A tyrosine on a helix of the target, a DUF2262 domain-containing protein from Bacteroidota, was the landmark of this site, with its ring available for packing and its hydroxyl for hydrogen bonding. The binder was a 69-residue minibinder. No experiment stands behind the structures or affinities described here; all are computed predictions.

Target sequence: MPNNIELFNDLKLKDGCMVGYLTLPDSVKVIAELDLEEEDTSDQSDFTELILSAGDWANGLSATTIARLKKDIARELTDAAYGESDYQPSKEDYASLESSLDIVHLCFYPDNVVVMIFEAKKQYPDMKIYCQLDDSYQLEDISVEK

Starting binder sequence: RRRRAREASESRRRRRKYIAILAFLISRQKDPEVRAQRRALLEAILDNPDEDVSVYDVALAAVQRQVRQ

This is the structural model for those sequences.
């Protein structure tokens, strides 16, 4: 039973990665991408271990953890934006970004590396927020890209 | 590419930081002329991925000091 991939839907090999959908807490559906980071990956059987580890990671992700991540991301990005300013962000500044964050993708890599990708259309129109997480769901890195 | 963070040069880390700061501050700026000036700076950074972003240090610091609105 541990190899049940019900969390992932429609996983298909596409351009050297496995791509499909993953359902997160509160019925949030996101694109899931599994990438072995190898130059010549053409066989779905190469992904068996990554599918299992990604499934374990996703199964341990709770709504409470997602809410905490949104708070952490909002704090880090808001603090960075005002870092050279005399202005101290208000509770409303933090909450505005926190409430705007929506998860849109999850990318899974070897060695338990996961990138959770958010949109925040108010603050970052037409951009994505890339959050690298560890296997304890802690932020290791954040970047914003078009 | 939804890729994991790699060990990166200080220049690349600074570039990512500048992009995040500018995009955020543009969204909060109500004055359209100032928004356009900041947007132009952001687009200059985005359009030049190999550029050393340190040339924008003074402009970025000025943007942050003027923040609020």

At the start, that tyrosine, Y82, met F24, L25 and R28 from the binder's first helix and V67 from its third. The binder's N-terminal loop lay along target strand residues including Y109 and Q132, while E43 in its second helix paired with target K146.

Where V67A was made in the third helix, predicted affinity climbed sharply. The valine had rested against target Y82, whereas the alanine kept no steady contact. The binder shifted, forming salt bridges from R12 and R15 to target D141 and E145 and bringing R16 against target L77. The gain probably came from this reseating more than from the alanine itself. This design became the parent.

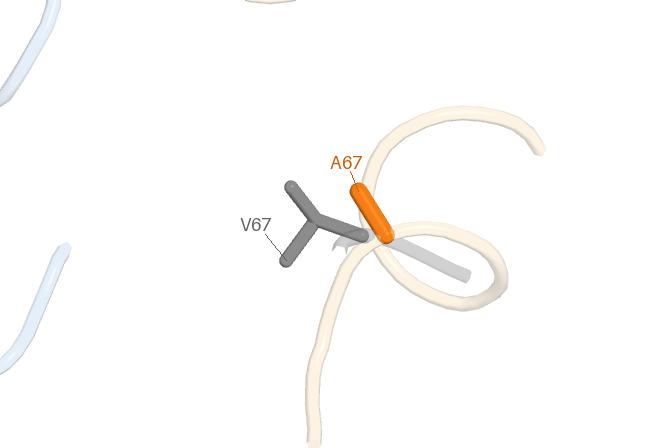
V67A, with the old binder laid onto the new pose, the old side chain gray and the new one orange; target residues, blue in other close-ups, are too distant to appear. The close-ups each come from a single predicted structure, whose polar contacts are dashed; only those that persist from model to model count as bonds in the text.

Swapping in A20R, in the first helix, left a much weaker binder in the prediction. The alanine had sat against target A80 and A81, and with arginine the binder could not be placed reliably. Such close packing between helices likely leaves no room for a long, charged side chain.

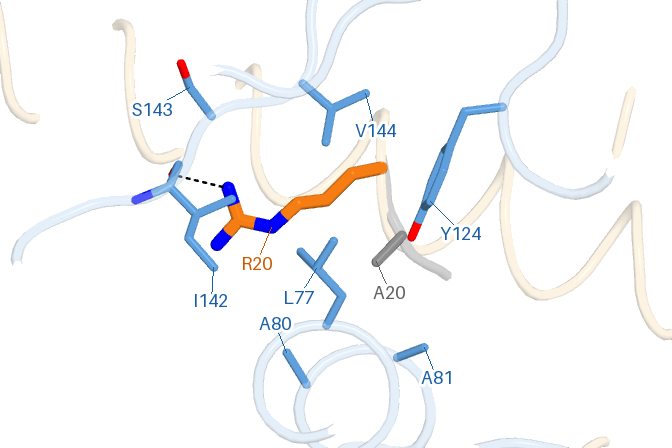
A20R among target residues including L77, A80, A81 and V144.

All told, the R4K variant was predicted to bind far more weakly. In the N-terminal loop, the arginine had leaned on target V113, but the lysine found no lasting partner. The binder moved, and its R12 and R15 lost their salt bridges. Since the charge was conserved, arginine's reach or its flat guanidinium group seems to have mattered.

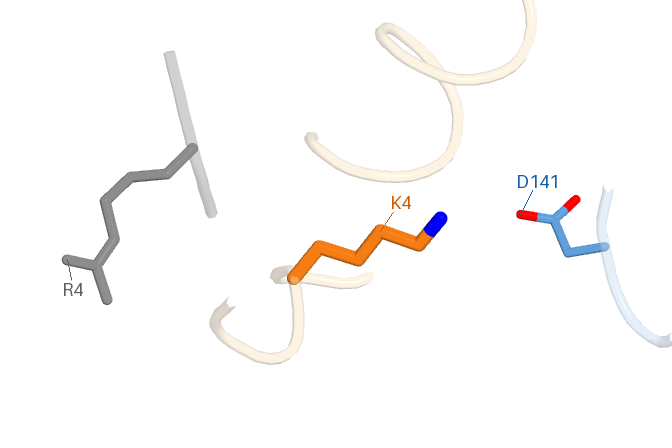
R4K and target D141, with the old binder superposed on the new pose.

Where R2Y in the loop was combined with E43P in the second helix, computed affinity fell steeply. Binder R2 had packed against target Y109 and binder E43 had paired with target K146; the variant had no dependable pose. Proline removes the charge and tends to disrupt a helix, which makes it a suspect, but neither mutation was tested alone.

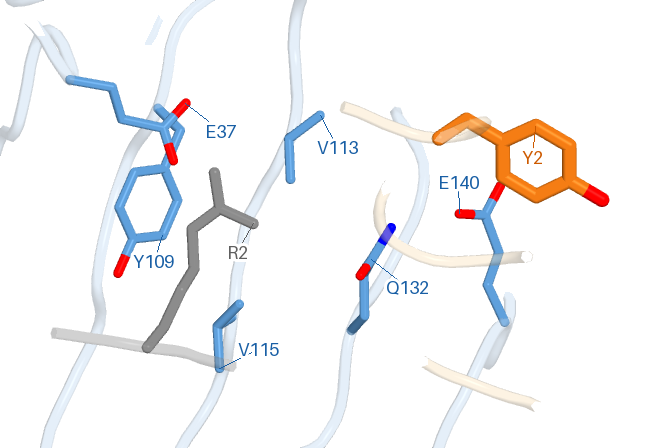
R2Y, with the variant laid onto the earlier pose, near target E37, Y109, V113 and Q132.

Swapping in R3V and R28Q gave a far weaker modelled binder. Loop position 3 made no steady contact as either residue. In the first helix, R28 had formed a salt bridge with target D93, whereas glutamine only grazed target Y82, D93 and Q123. The pose also shifted, breaking the bridges from binder R12 and R15. The lost charge at 28 is the more visible explanation, though the valine may have contributed.

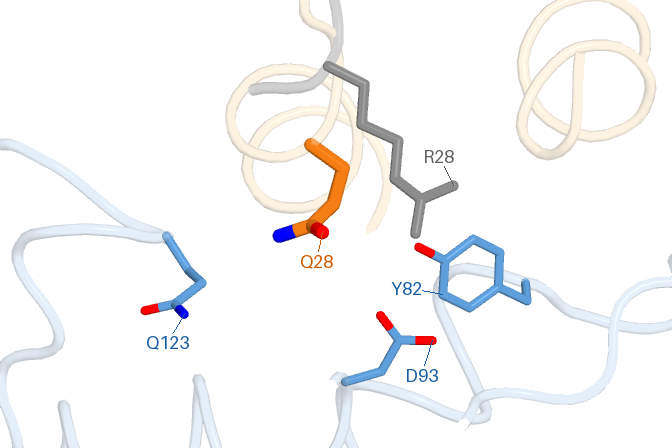
R28Q beside target Y82, D93 and Q123.

Taken together, the loop mutations R2P and A5L were predicted to strengthen binding. Binder R2 had touched target Y109; the proline settled against target H105, C107, I117 and Y130, with a backbone hydrogen bond to Y109. Binder A5 had no steady contact in the parent, but leucine packed along target Q132, D141, I142 and S143, and its backbone bonded to Q132. Between them, binder R3 and R4 gained hydrogen bonds too. A stiffer, more hydrophobic loop plausibly lay better on these strands, and both mutations were carried forward.

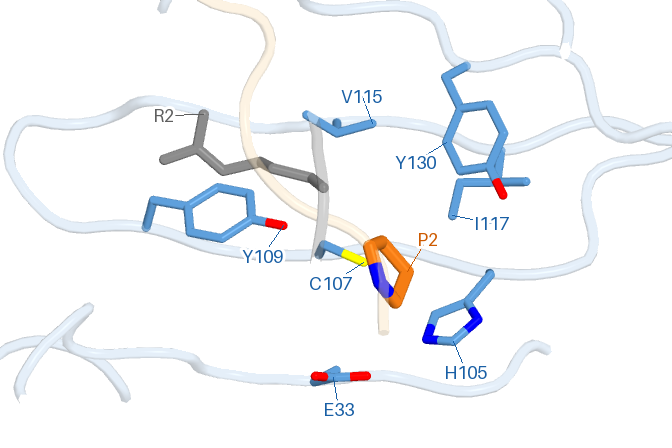
R2P with target residues including H105, C107, Y109, I117 and Y130.

Where R4M was made in this new parent, predicted affinity slipped. The arginine had by now acquired a salt bridge to target E37 and a hydrogen bond to the backbone of target P110, besides packing against Y109 and V113. Methionine held none of these, and the binder shifted, although its R6 picked up target E37. As with lysine, a long side chain without the guanidinium apparently could not stand in.

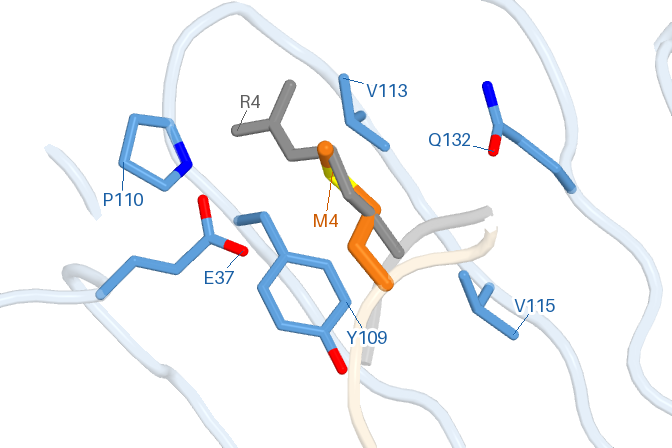
R4M near target E37, Y109, P110 and V113.

Introducing I21V and R28H into the first helix made for a weaker binder by computation. Valine still touched target A81, as isoleucine had, but histidine lost the arginine's salt bridge to target D93. Binder R39 also let go of the backbone of target P125. Histidine is shorter and mostly uncharged, so I would suspect position 28, without being able to clear the valine.

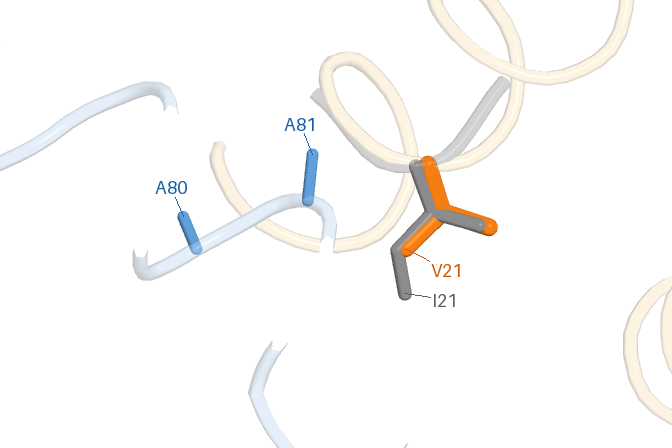
I21V opposite target A80 and A81.

The design carrying A8L and I21M was predicted to bind much more weakly. In the loop, A8 had only brushed target D141, and leucine made no stable contact. In the first helix, methionine kept the isoleucine's contact with target A81. Binder R39 again lost its hydrogen bond to target P125, but the contacts do not explain so large a drop.

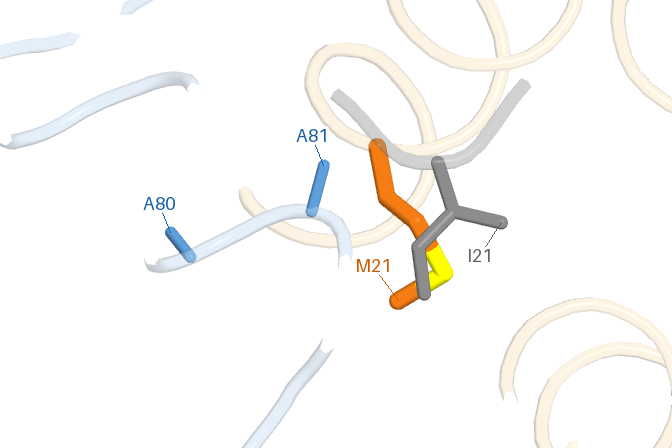
I21M alongside target A80 and A81.

With R12E in the first helix and L46M in the second, modelled affinity declined. Reversing the charge at 12 removed the salt bridge to target D141, and presumably set acid against acid. Binder R15 and R16 lost their existing bridges too, with R16 turning to target E145. Meanwhile, the leucine had covered target M127, E145 and K146, whereas methionine reached only K146. Either mutation could have been costly.

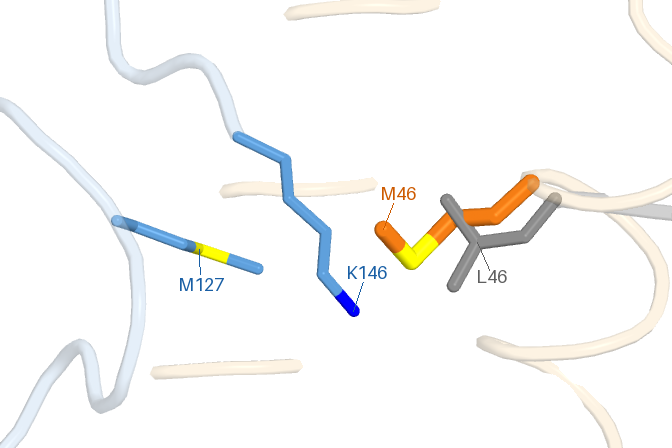
L46M by target M127 and K146, with the old binder laid onto the new pose.

Swapping in L5H and R15H left a binder predicted to be about as good as the parent. Histidine at loop position 5 gave up the leucine's packing and merely skimmed target V115 and Q132, while histidine at 15, in the first helix, lost the bridge to target E145. The binder shifted, its R16 trading target D141 for E145 and its I19 meeting target M127. These new contacts may have offset the losses. The parent was retained.

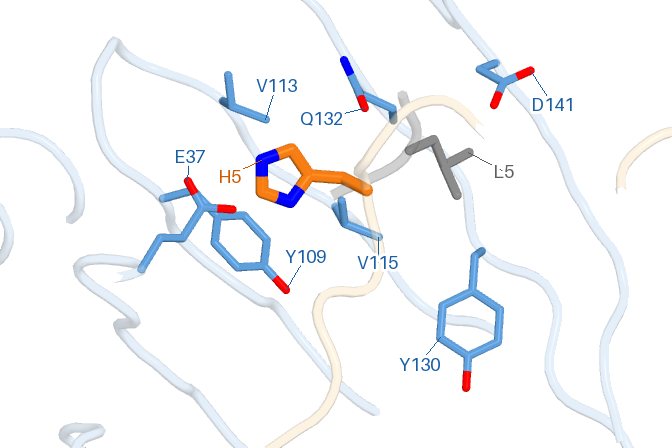
L5H among target residues including V115, Y130, Q132 and D141.

Overall, the variant with S27D and R28Y in the first helix bound far more weakly in the model. The serine had made only glancing contact with target K122, and the arginine had paired with target D93. No convincing pose emerged afterwards. Removing a positive charge and adding a negative one near that aspartate could well be unfavorable, though the two effects were not separated.

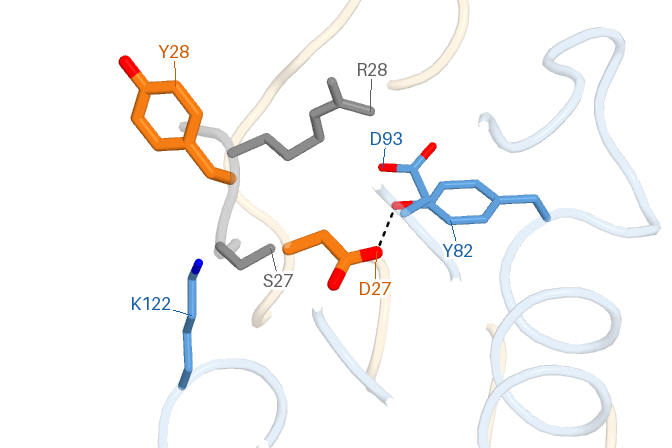
S27D and R28Y with target Y82, D93 and K122.

Where R12P and L46F were made together, predicted affinity dropped a long way. Binder R12 had bridged to target D141, and L46 had fitted against target M127, E145 and K146. The variant could not be positioned with confidence, so a proline-distorted first helix and an oversized ring on the second both remain conjectures.

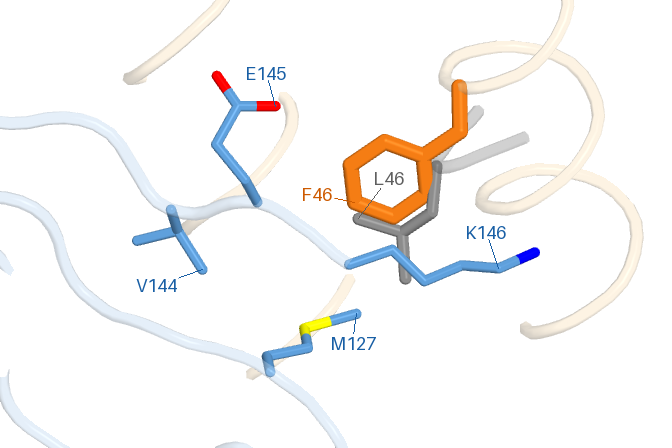
L46F near target M127, V144, E145 and K146.

Swapping in R3K and P49K, both in loops, produced a stronger predicted binder. Lysine kept the arginine's hydrogen bond to target Y109, as one might expect of a bond made through the backbone. The proline had scarcely reached target E145, and its replacement had no steady partner. The contacts offer no clear reason for the gain, but both mutations passed into the parent.

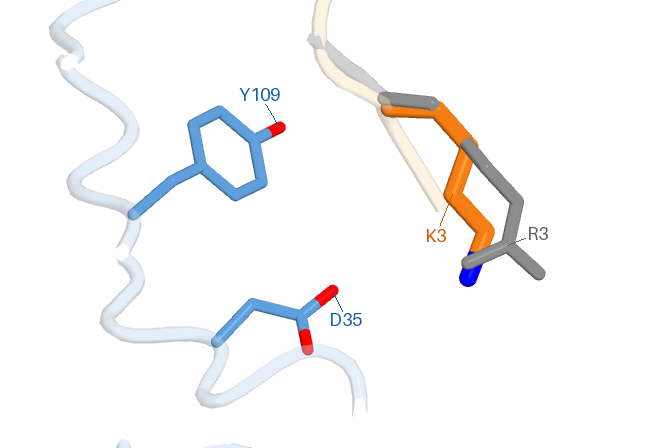
R3K beside target D35 and Y109.

All told, the variant with P2A and S9N in the N-terminal loop was computed to bind much more weakly. Alanine lost the proline's packing against target C107, I117 and Y130, along with the backbone bond to Y109. Position 9 had no steady contact either way. Farther along, binder R12 lost target D141, and binder R16 lost target L77 and I142. This suggests the proline was an anchor, although it was not changed alone.

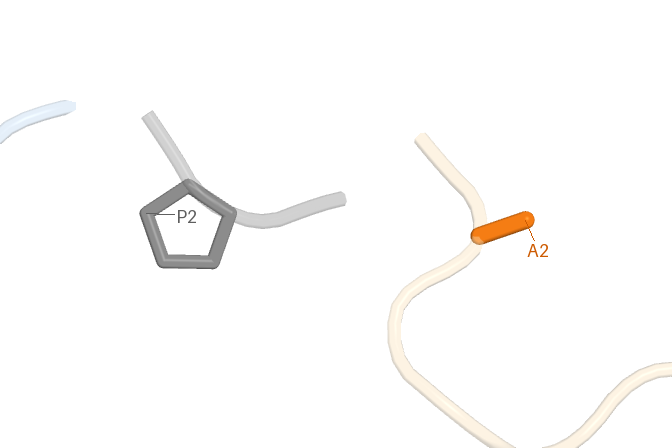
P2A, with the old binder superposed on the new pose and no target residue near enough to draw.

Where I19M and A23V were made in the first helix, expected affinity fell heavily. Methionine lost the isoleucine's contact with target V144. Valine kept the alanine's contact with target Y124 and added M127, yet binder A20 came off target A80, and the salt bridges from binder R12 and R15 disappeared. Extra bulk at 23 or poorer support at 19 may have unseated the helix.

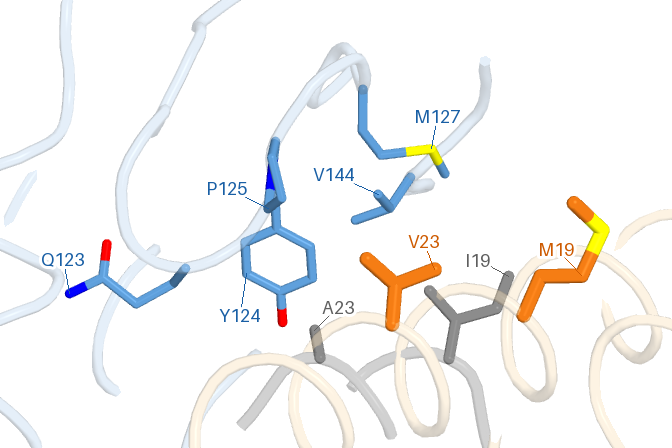
I19M and A23V with target Q123, Y124, P125, M127 and V144.

Substituting R28Q and R39Q left the binder weaker in the prediction. In this parent, R28 had hydrogen-bonded to target Y82 and Y87 as well as pairing with D93, whereas glutamine only brushed target Y82 and Q123. In the second helix, Q39 lost the arginine's bond to the backbone of target P125. Glutamine can donate hydrogen bonds, but probably lacked the reach and charge to keep these.

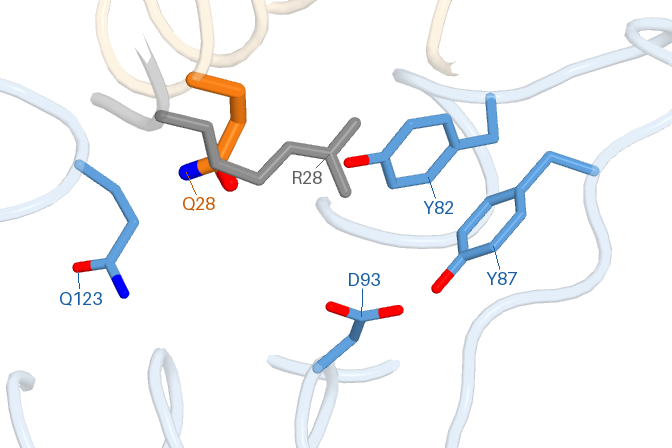
R28Q near target Y82, Y87, D93 and Q123.

The best design overall combined V67A, R2P, A5L, R3K and P49K. It was predicted to bind far better than the starting binder, with a confidently modelled interface.

Final binder sequence: RPKRLREASESRRRRRKYIAILAFLISRQKDPEVRAQRRALLEAILDNKDEDVSVYDVALAAVQRQARQ

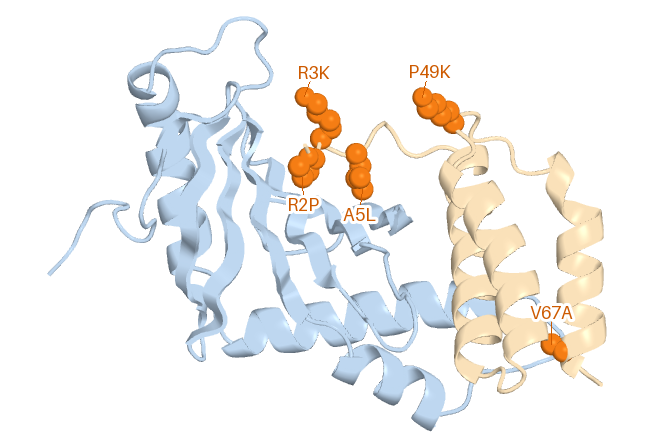
The whole final complex, with the target pale blue, the binder pale orange and side chains that differ from the start as orange spheres.

Against this target, the predictions favored an N-terminal loop laid closely on the strands. That meant proline at binder position 2 against target C107, I117 and Y130, backbone hydrogen bonds to target Y109, and arginine at 4 reaching target E37, where both lysine and methionine did worse as single mutations. Leucine at 5 packed well, although a design with histidine there and at 15 held level.

Along the first helix, they favored arginines facing the target's acids: binder R12 and R16 at D141, R15 at E145, and R28 at D93 beside Y82. Every design that replaced R28 did worse, though always with a second mutation. The nonpolar face was best with small alanines at 20 and 23, isoleucines at 19 and 21, and F24, which was never varied, against target Y82 and Y124. From the second helix, binder E43 and D47 paired with target K146 and L46 packed beside them, while at 67 alanine did better than valine despite losing a contact. The predictions argue against a bulky residue at 20 and, less firmly because the mutations came in pairs, against prolines within the helices, acids facing the target's acids, and methionine in place of well-fitted branched side chains.